The surface this binder covered was an exposed β-strand edge, the start of a neighbouring helix and the C-terminal stretch of a FabZ-family 3-hydroxyacyl-ACP dehydratase from an unclassified Streptomyces. All structures here were computed, and each change in binding was a model's estimate for that variant's interface, with nothing measured.

Target sequence: MLEHGEIRGRIPHAHPMLHVDRVLEMEPYDLIVTSKAITGSETCYARLGPGVGQPALRYPPSLLIESWGQGGALLWLERERTRGDAAGDAPVLAALRDITFHRGVHPGDTLRHTVRIDQYTASGVIMSGETRCEGNLVAEVGYALAVLRPSAGLV

Starting binder, a 65-residue minibinder: MRVDLEISSPSDESPNFTIRAIATKDEDGRIIIKEVKATVPKSASPEEIQQAAYEALDKAVDLLN

Predicted complex (target, then binder):
Amino acid sequence: MLEHGEIRGRIPHAHPMLHVDRVLEMEPYDLIVTSKAITGSETCYARLGPGVGQPALRYPPSLLIESWGQGGALLWLERERTRGDAAGDAPVLAALRDITFHRGVHPGDTLRHTVRIDQYTASGVIMSGETRCEGNLVAEVGYALAVLRPSAGLV
Amino acid sequence: MRVDLEISSPSDESPNFTIRAIATKDEDGRIIIKEVKATVPKSASPEEIQQAAYEALDKAVDLLN
């Protein structure tokens, strides 16, 4: 388990684009489970006025997928660090296929992301997984291809 | 609802990155498909390409909701 203070600096993302609060579980090279609390203070809600209803407060699907994918980045960069290959490159998603969204999530919900690395390739990783909230399936990702790109924010 | 997101690299026939987000929904035996397309200059940074891809994904989902 990693608390948020231990996550900071392990991937190049930082406020306001670091969307992982905790690492709940990690099986090295294979699987990571992360959590992200959704709050009313998220930057995606910055332009909403008073009196909006819950539909306007649905967490964006793209940020949900980004939060999930940052878990994969943590898992992948831990492997690259152990191998001594983490030379300032950052994982980015190159393709996403077979995403299923089952339900929306809102402020007050906590996301539980599961990310599996299904295959390591010469230039990237193939990942799959899911997101749950209170045990209920929120989203599934059948295929995600991530590749390494040079990062300005080297660690 | 099911979504696919494709980012195609520039080629001789298509000088820019091409983004396709395809949202699919089965509603009472009817298949409803919405597609959002975008192009991004080949000079764009990886972050710019990814942002455009995420915008297309959110738009495609919104068109089906």

The binder's first strand paired with the target's edge from Ala94 to Phe101, while its helix lay against the target's Pro61, Ser62 and Glu66. Each mutant was built on the running best and compared with it. Substitutions always refer to the binder.

The first mutant was Met1→Phe + Asp4→Asn + Leu5→Pro, in residues that hydrogen-bonded to the target's backbone at Phe101, Asp98 and Leu96, respectively. Predicted binding was weaker, and the model could not place the binder reliably. Proline lacks the amide hydrogen used in strand pairing, making it the likeliest culprit, though it was not tested alone.

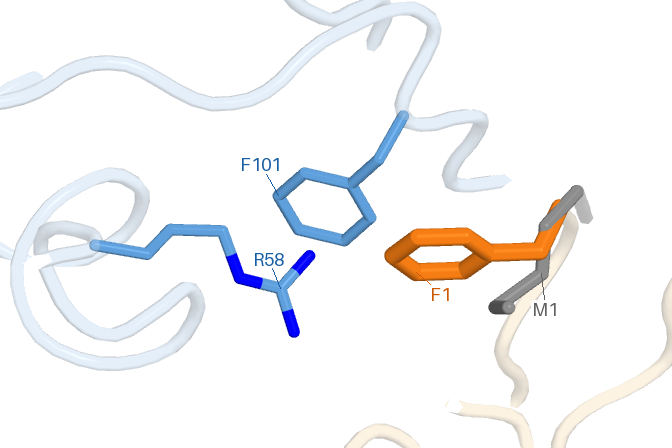
Met1→Phe near the target's Arg58 and Phe101, with the old side chain gray, the new one orange and target residues blue. The close-ups each come from a single predicted structure, whose polar contacts are dashed; the text follows the consensus of the predictions, so the two can differ.

Tyr54→Gln + Leu57→Glu changed the helix, where the tyrosine lay against the target's Ser62 and hydrogen-bonded to Glu66, and the leucine rested on Pro61. This mutant came out far behind in the prediction, with no dependable binding mode. A carboxylate facing a nonpolar patch near the target's Pro61 would be costly, although losing the ring may also have mattered.

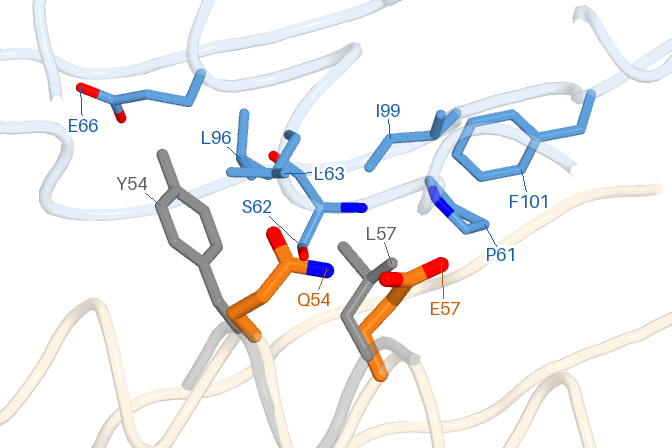
Tyr54→Gln + Leu57→Glu laid onto the earlier pose, with the target's Pro61, Ser62, Glu66 and Phe101.

Lys34→Arg altered a third-strand residue with no lasting target contact. Predicted binding was unchanged. The arginine kept the charge and also stayed clear of the target.

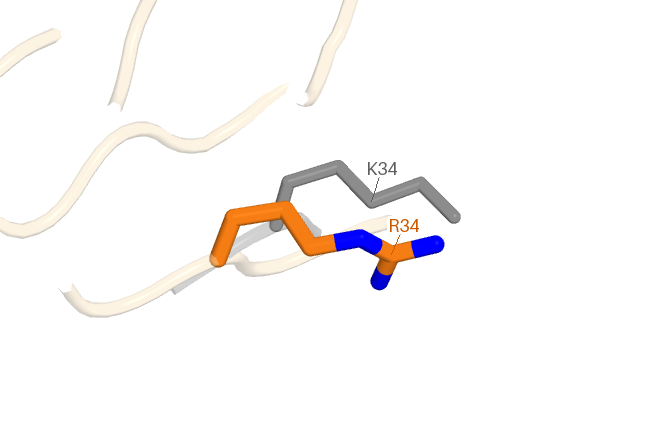
Lys34→Arg, with no target residue near enough to draw.

Leu57→Val shortened the side chain that rested on the target's Pro61. The substitution was predicted to be harmless. Valine only grazed the target's Ile65, while the binder's Met1 gained contact with Phe101, so a smaller hydrophobic residue seemed tolerable here.

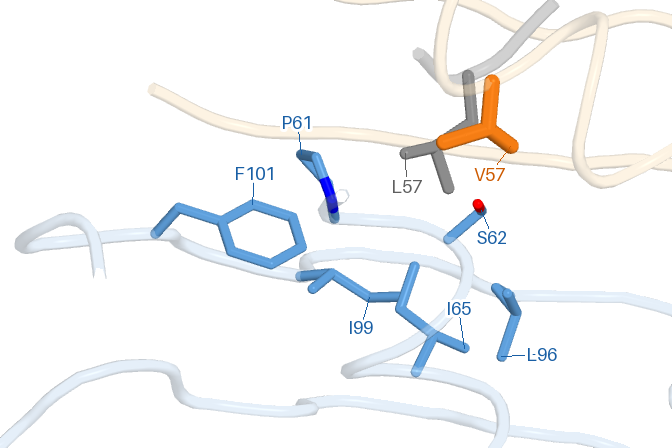
Leu57→Val among the target's Pro61, Ile65, Leu96 and Phe101.

Arg2→Lys replaced the salt-bridge partner of the target's Asp98. The prediction showed essentially no change in binding. Lysine formed the same bridge, suggesting that either cation would serve.

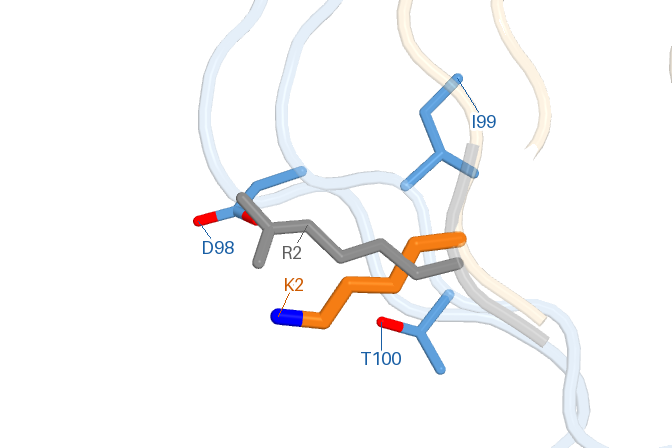
Arg2→Lys beside the target's Asp98, Ile99 and Thr100.

Asp58→Ala removed a carboxylate that hydrogen-bonded to both the backbone and the side chain of the target's Ser62. This was predicted to be harmful, and the binder's position became uncertain. Ser62 lies at the start of a helix, where free backbone amides welcome an acidic cap, and alanine presumably left that need unmet.

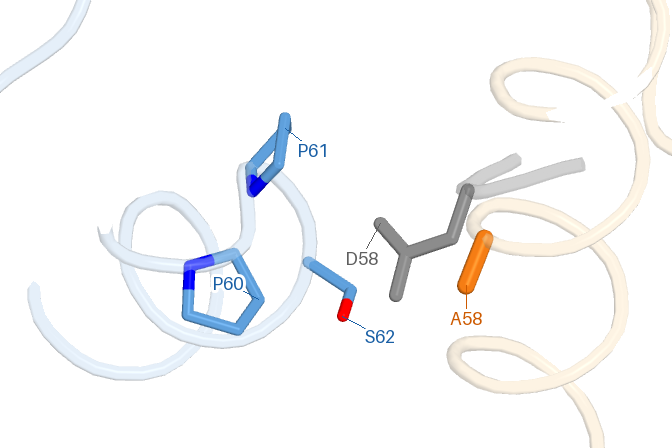
Asp58→Ala facing the target's Pro60, Pro61 and Ser62.

In Leu5→Gln + Ser43→Thr, the leucine had paired with and leaned against the target's Leu96, while the loop serine had no regular partner. Predicted binding was stronger, and this became the running best. Gln5 kept both interactions, and Thr43 brushed the target's Gly153. The binder's Phe17 now met Arg149, and its Pro46 reached Ala90 and Pro150. Better seating against the target's C-terminal stretch may explain the gain, but neither substitution was isolated.

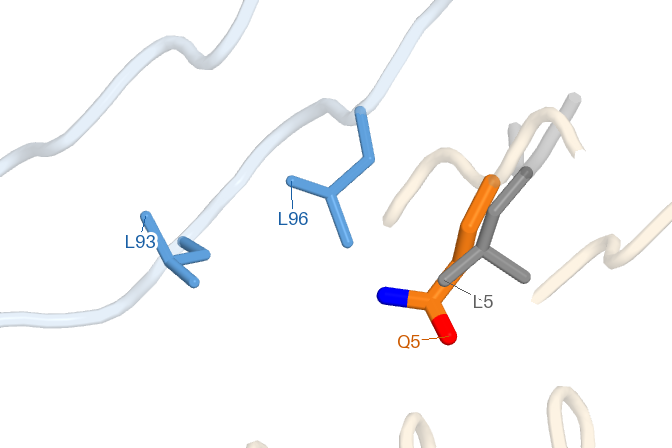
Leu5→Gln near the target's Leu93 and Leu96.

Val3→Tyr enlarged a residue that paired with the target's Ile99 and sat against Phe101. The mutant was expected to be a much weaker binder. Tyrosine lay against the target's Leu96 and Ile99 instead, and the binder shifted, losing the contacts of its Ile7 with Ala94, Phe17 with Arg149 and Pro46 with Ala90. The ring was probably too large for the space valine filled.

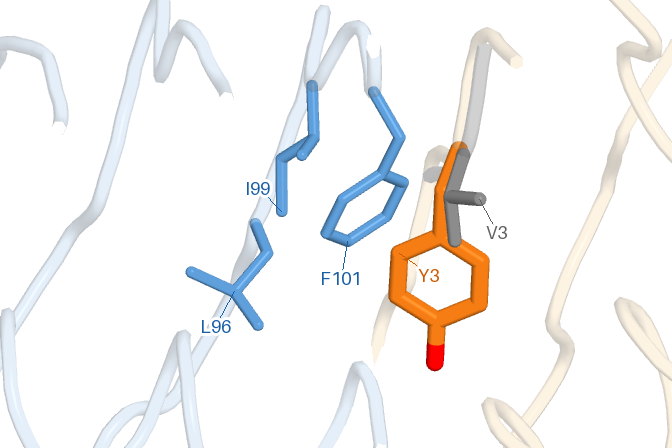
Val3→Tyr among the target's Leu96, Ile99 and Phe101.

Ile7→Leu + Ser45→Asn + Tyr54→Leu involved the strand residue paired with the target's Ala94, a free loop serine and the tyrosine bonded to Glu66. Predicted binding was reduced, and the binder docked differently. Leu7 and Asn45 held no target contact, and Leu54 touched Glu66 without a hydrogen bond. Losing either that bond or the strand-favoring isoleucine could have been responsible.

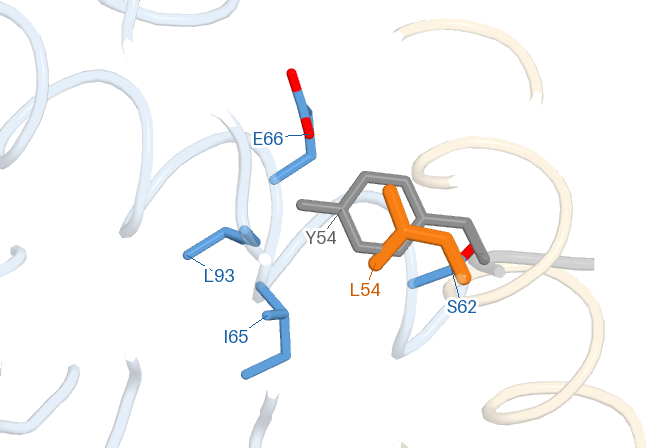
Tyr54→Leu near the target's Ser62, Ile65, Glu66 and Leu93.

Next came Phe17→Val + Ala44→Tyr + Ser45→Lys. The phenylalanine had lain against the target's Arg149, the alanine had skimmed Gly153, and the serine was free. Predicted binding fell sharply. The binder adopted another orientation, with none of the new residues engaging the target. The lost ring or a bulkier loop might each have unseated it.

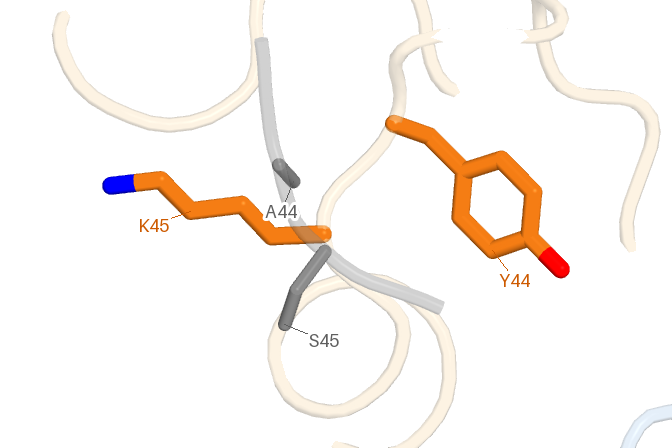
Ala44→Tyr + Ser45→Lys with the old binder laid onto the new pose, and no target residue near enough to draw.

Pro46→Ala changed the start of the binder's helix, which touched the target's Ala90, Arg149, Pro150 and Ser151. It was predicted to be helpful and was carried forward. Alanine stayed against Ala90 and Arg149 and added a backbone hydrogen bond to Pro150, probably through the amide hydrogen that proline lacks. Alongside it, the binder's Ser45 reached Ala152 and its Glu47 bonded to Ser151.

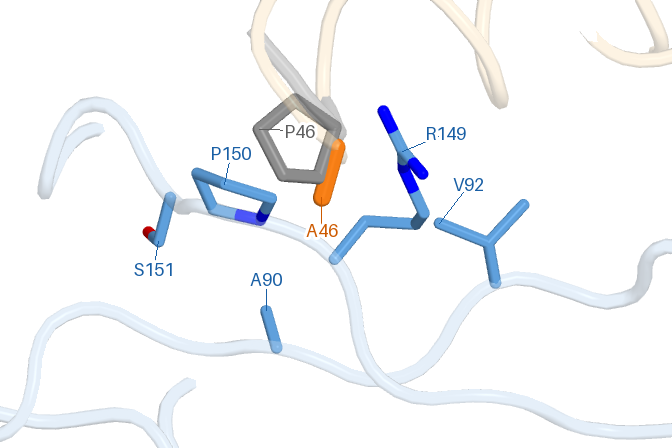
Pro46→Ala with the target's Ala90, Arg149, Pro150 and Ser151.

Ile7→Tyr + Phe17→Glu replaced the binder's contacts with the target's Ala94 and Arg149. Predicted binding was much weaker. Neither new residue engaged the target, despite the prospect of a glutamate–arginine pair. The binder slid, losing the strand pairing of its Met1 and Val3 and the Arg2 salt bridge, while its Arg30 and Ile31 met the target around Phe101. Disrupted strand pairing probably accounted for the loss.

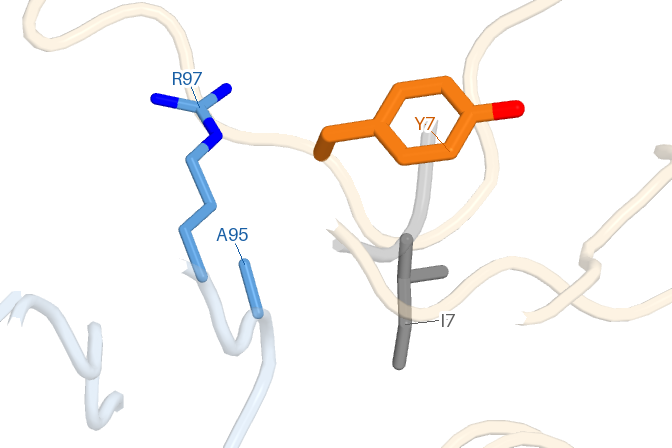
Ile7→Tyr near the target's Ala95 and Arg97, with the old binder laid onto the new pose.

Phe17→Gln + Glu47→Gln changed the ring against the target's Arg149 and the glutamate bonded to Ser151 and the Ala152 backbone. The pair came out level in the prediction. Gln47 still touched Ser151 but lost the hydrogen bonds. Gln17 bonded to Arg149, as did the backbone of the binder's Lys42 and Ala44, perhaps in compensation. A ring at position 17 was therefore apparently dispensable.

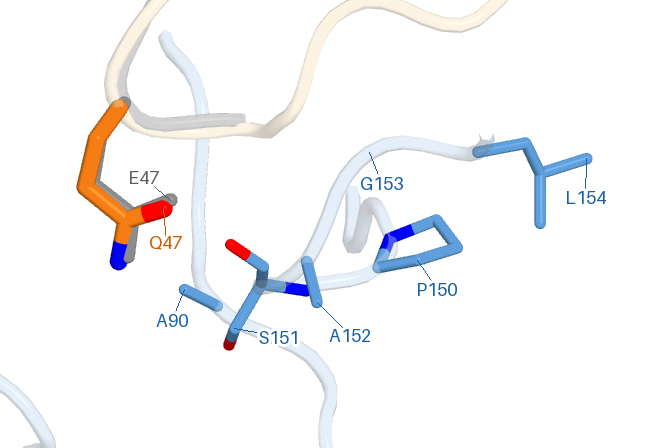
Glu47→Gln beside the target's Ala90, Pro150, Ser151 and Ala152.

Glu47→Phe + Tyr54→Asn + Leu64→Ala altered that same glutamate, the tyrosine on the target's Ser62 and Glu66, and a helix leucine away from the interface. This mutant came out ahead in the prediction and became the running best. Phe47 spread across the target's Pro12, His13, Ala90 and Ser151, Asn54 kept the Glu66 hydrogen bond, and Ala64 made no contact. The binder's Thr43 also paired with Leu154. The broader coverage at position 47 was a plausible contributor, although the substitutions came together.

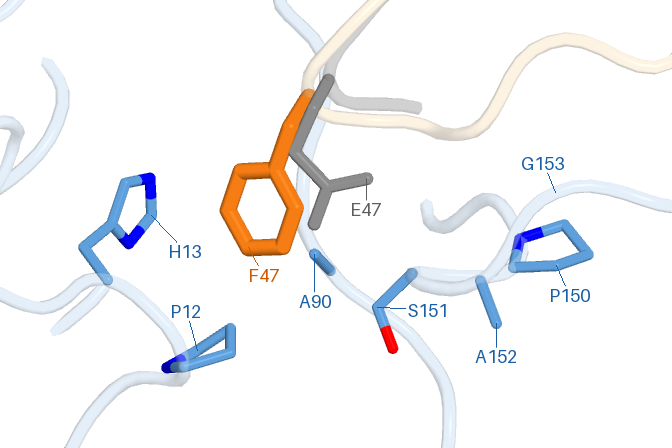
Glu47→Phe with the target's Pro12, His13, Ala90 and Ser151.

Phe47→Met then removed the ring from that patch of Pro12, His13, Ala90 and Ser151. Predicted binding was reduced. Methionine reached only the target's His13 and Met17, suggesting that a flat aromatic face suited the site better than a flexible hydrophobic chain.

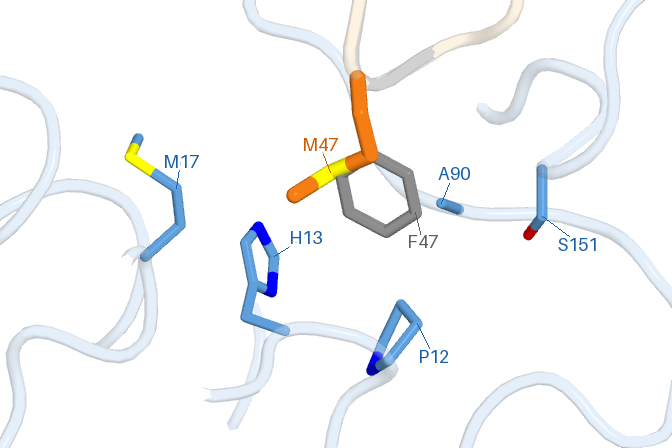
Phe47→Met near the target's Pro12, His13, Met17 and Ala90.

Ser8→Thr + Leu57→Phe changed a strand residue without a target partner and the leucine on the target's Pro61 and Ser62. Together they were predicted to be harmless. Thr8 stayed free, while Phe57 extended to the target's Leu96, Ile99 and Phe101. The binder's Arg2 still touched Asp98 but lost its salt bridge, which may have offset the extra packing.

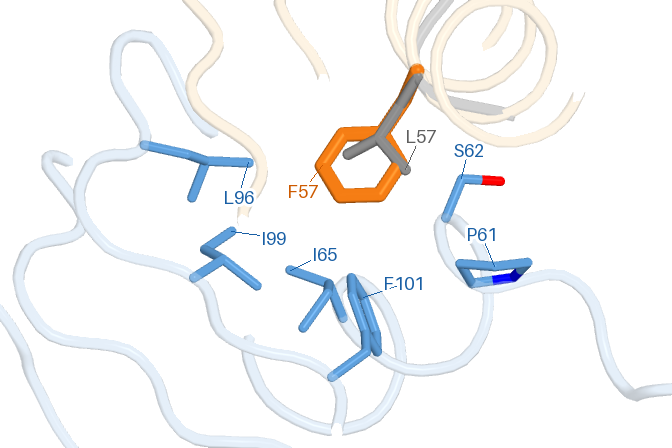
Leu57→Phe among the target's Pro61, Leu96, Ile99 and Phe101.

Asn54→Phe + Leu57→Phe replaced the hydrogen-bond donor to the target's Glu66 along with the leucine on Pro61. The result was expected to be a weaker binder. Phe57 made the same wider contacts, Phe54 lay against Ser62 and Glu66 without bonding, and the binder's Val61 left the target's Pro61. Since Phe57 had just been tolerated, the likelier cause was a nonpolar ring covering the carboxylate.

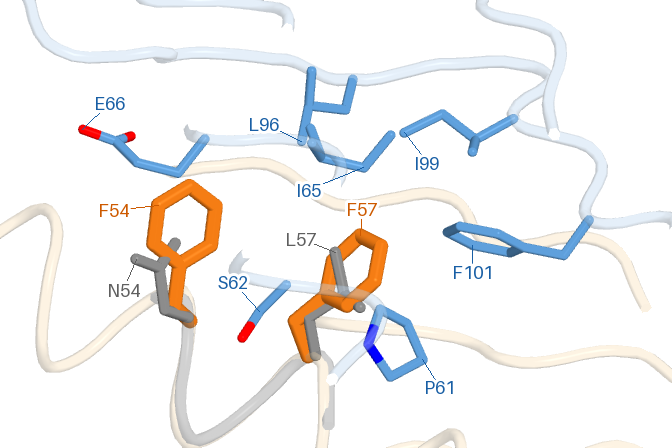
Asn54→Phe + Leu57→Phe with the target's Pro61, Ser62, Glu66 and Phe101.

Arg2→Val + Gln5→Phe changed the residues bridging to the target's Asp98 and pairing with Leu96. Predicted binding was greatly reduced. Val2 touched Asp98 without a charge, while Phe5 kept the pairing and added a backbone bond to Arg97. Farther off, the binder's Thr43 and Ser45 let go of Leu154 and Ala152. The bridge had been lost before at no net cost, so the new ring may have contributed, though the local contacts did not explain so large a drop.

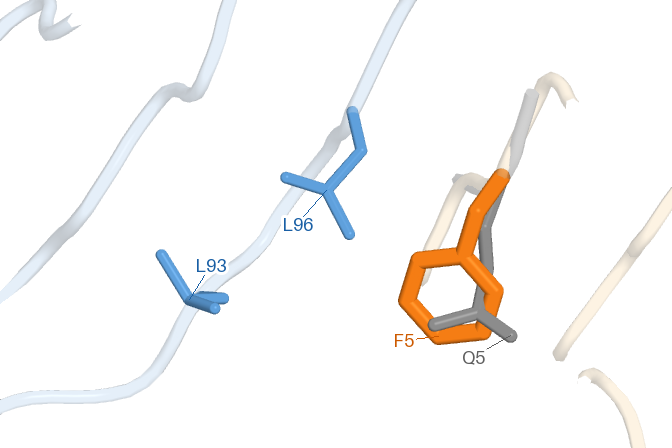
Gln5→Phe near the target's Leu93 and Leu96.

Asp12→Pro + Leu57→Phe combined a loop position clear of the target with the leucine on Pro61 and Ser62. Predicted binding was about the same. The new proline made no contact, and Phe57 again reached the target's Leu96, Ile99 and Phe101 while the binder's Val61 lost Pro61. The larger side chain seemed to trade one contact for others.

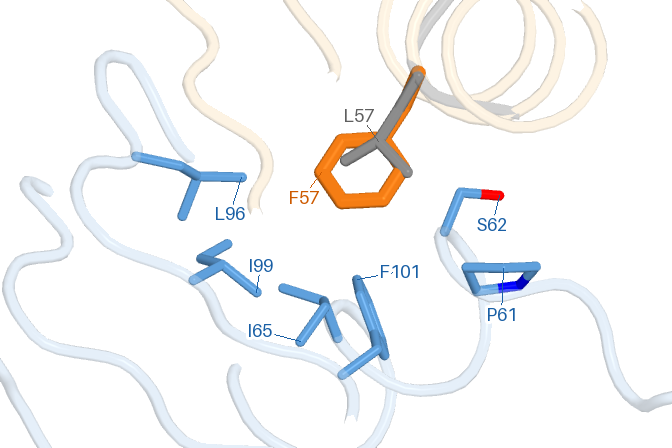
Leu57→Phe with the target's Pro61, Ser62, Leu96, Ile99 and Phe101.

The best design overall carried Leu5→Gln + Ser43→Thr + Pro46→Ala + Glu47→Phe + Tyr54→Asn + Leu64→Ala. Its interface was confidently modelled, and its predicted binding was far stronger than at the start.

Final binder: MRVDQEISSPSDESPNFTIRAIATKDEDGRIIIKEVKATVPKTASAFEIQQAANEALDKAVDLAN

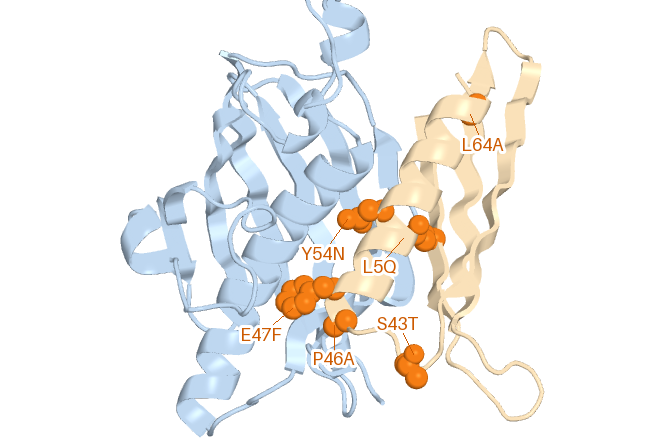
The final complex, with the target pale blue, the binder pale orange and side chains that differ from the start as orange spheres.

The predictions favored a binder strand paired along the target's Ala94 to Phe101, with compact valine at position 3, isoleucine at 7, glutamine or leucine at 5, and arginine or lysine at 2 facing Asp98. On the binder's helix, they favored Asp58 capping the target's Ser62, a hydrogen-bond donor such as asparagine or tyrosine at 54 for Glu66, and a hydrophobic residue of almost any size at 57. Near the target's C-terminus, they favored Thr43 against Leu154, a small residue with a free amide at 46 for Pro150, an aromatic ring at 47 over Pro12 and His13, and phenylalanine or glutamine at 17 against Arg149. Tyrosine at 3, alanine at 58 and methionine at 47 were each disfavored on their own. On the less certain evidence of combined substitutions, the predictions also argued against proline or added rings in the pairing strand, bulk at 44 and 45, a purely nonpolar residue at 54 and a charge at 57.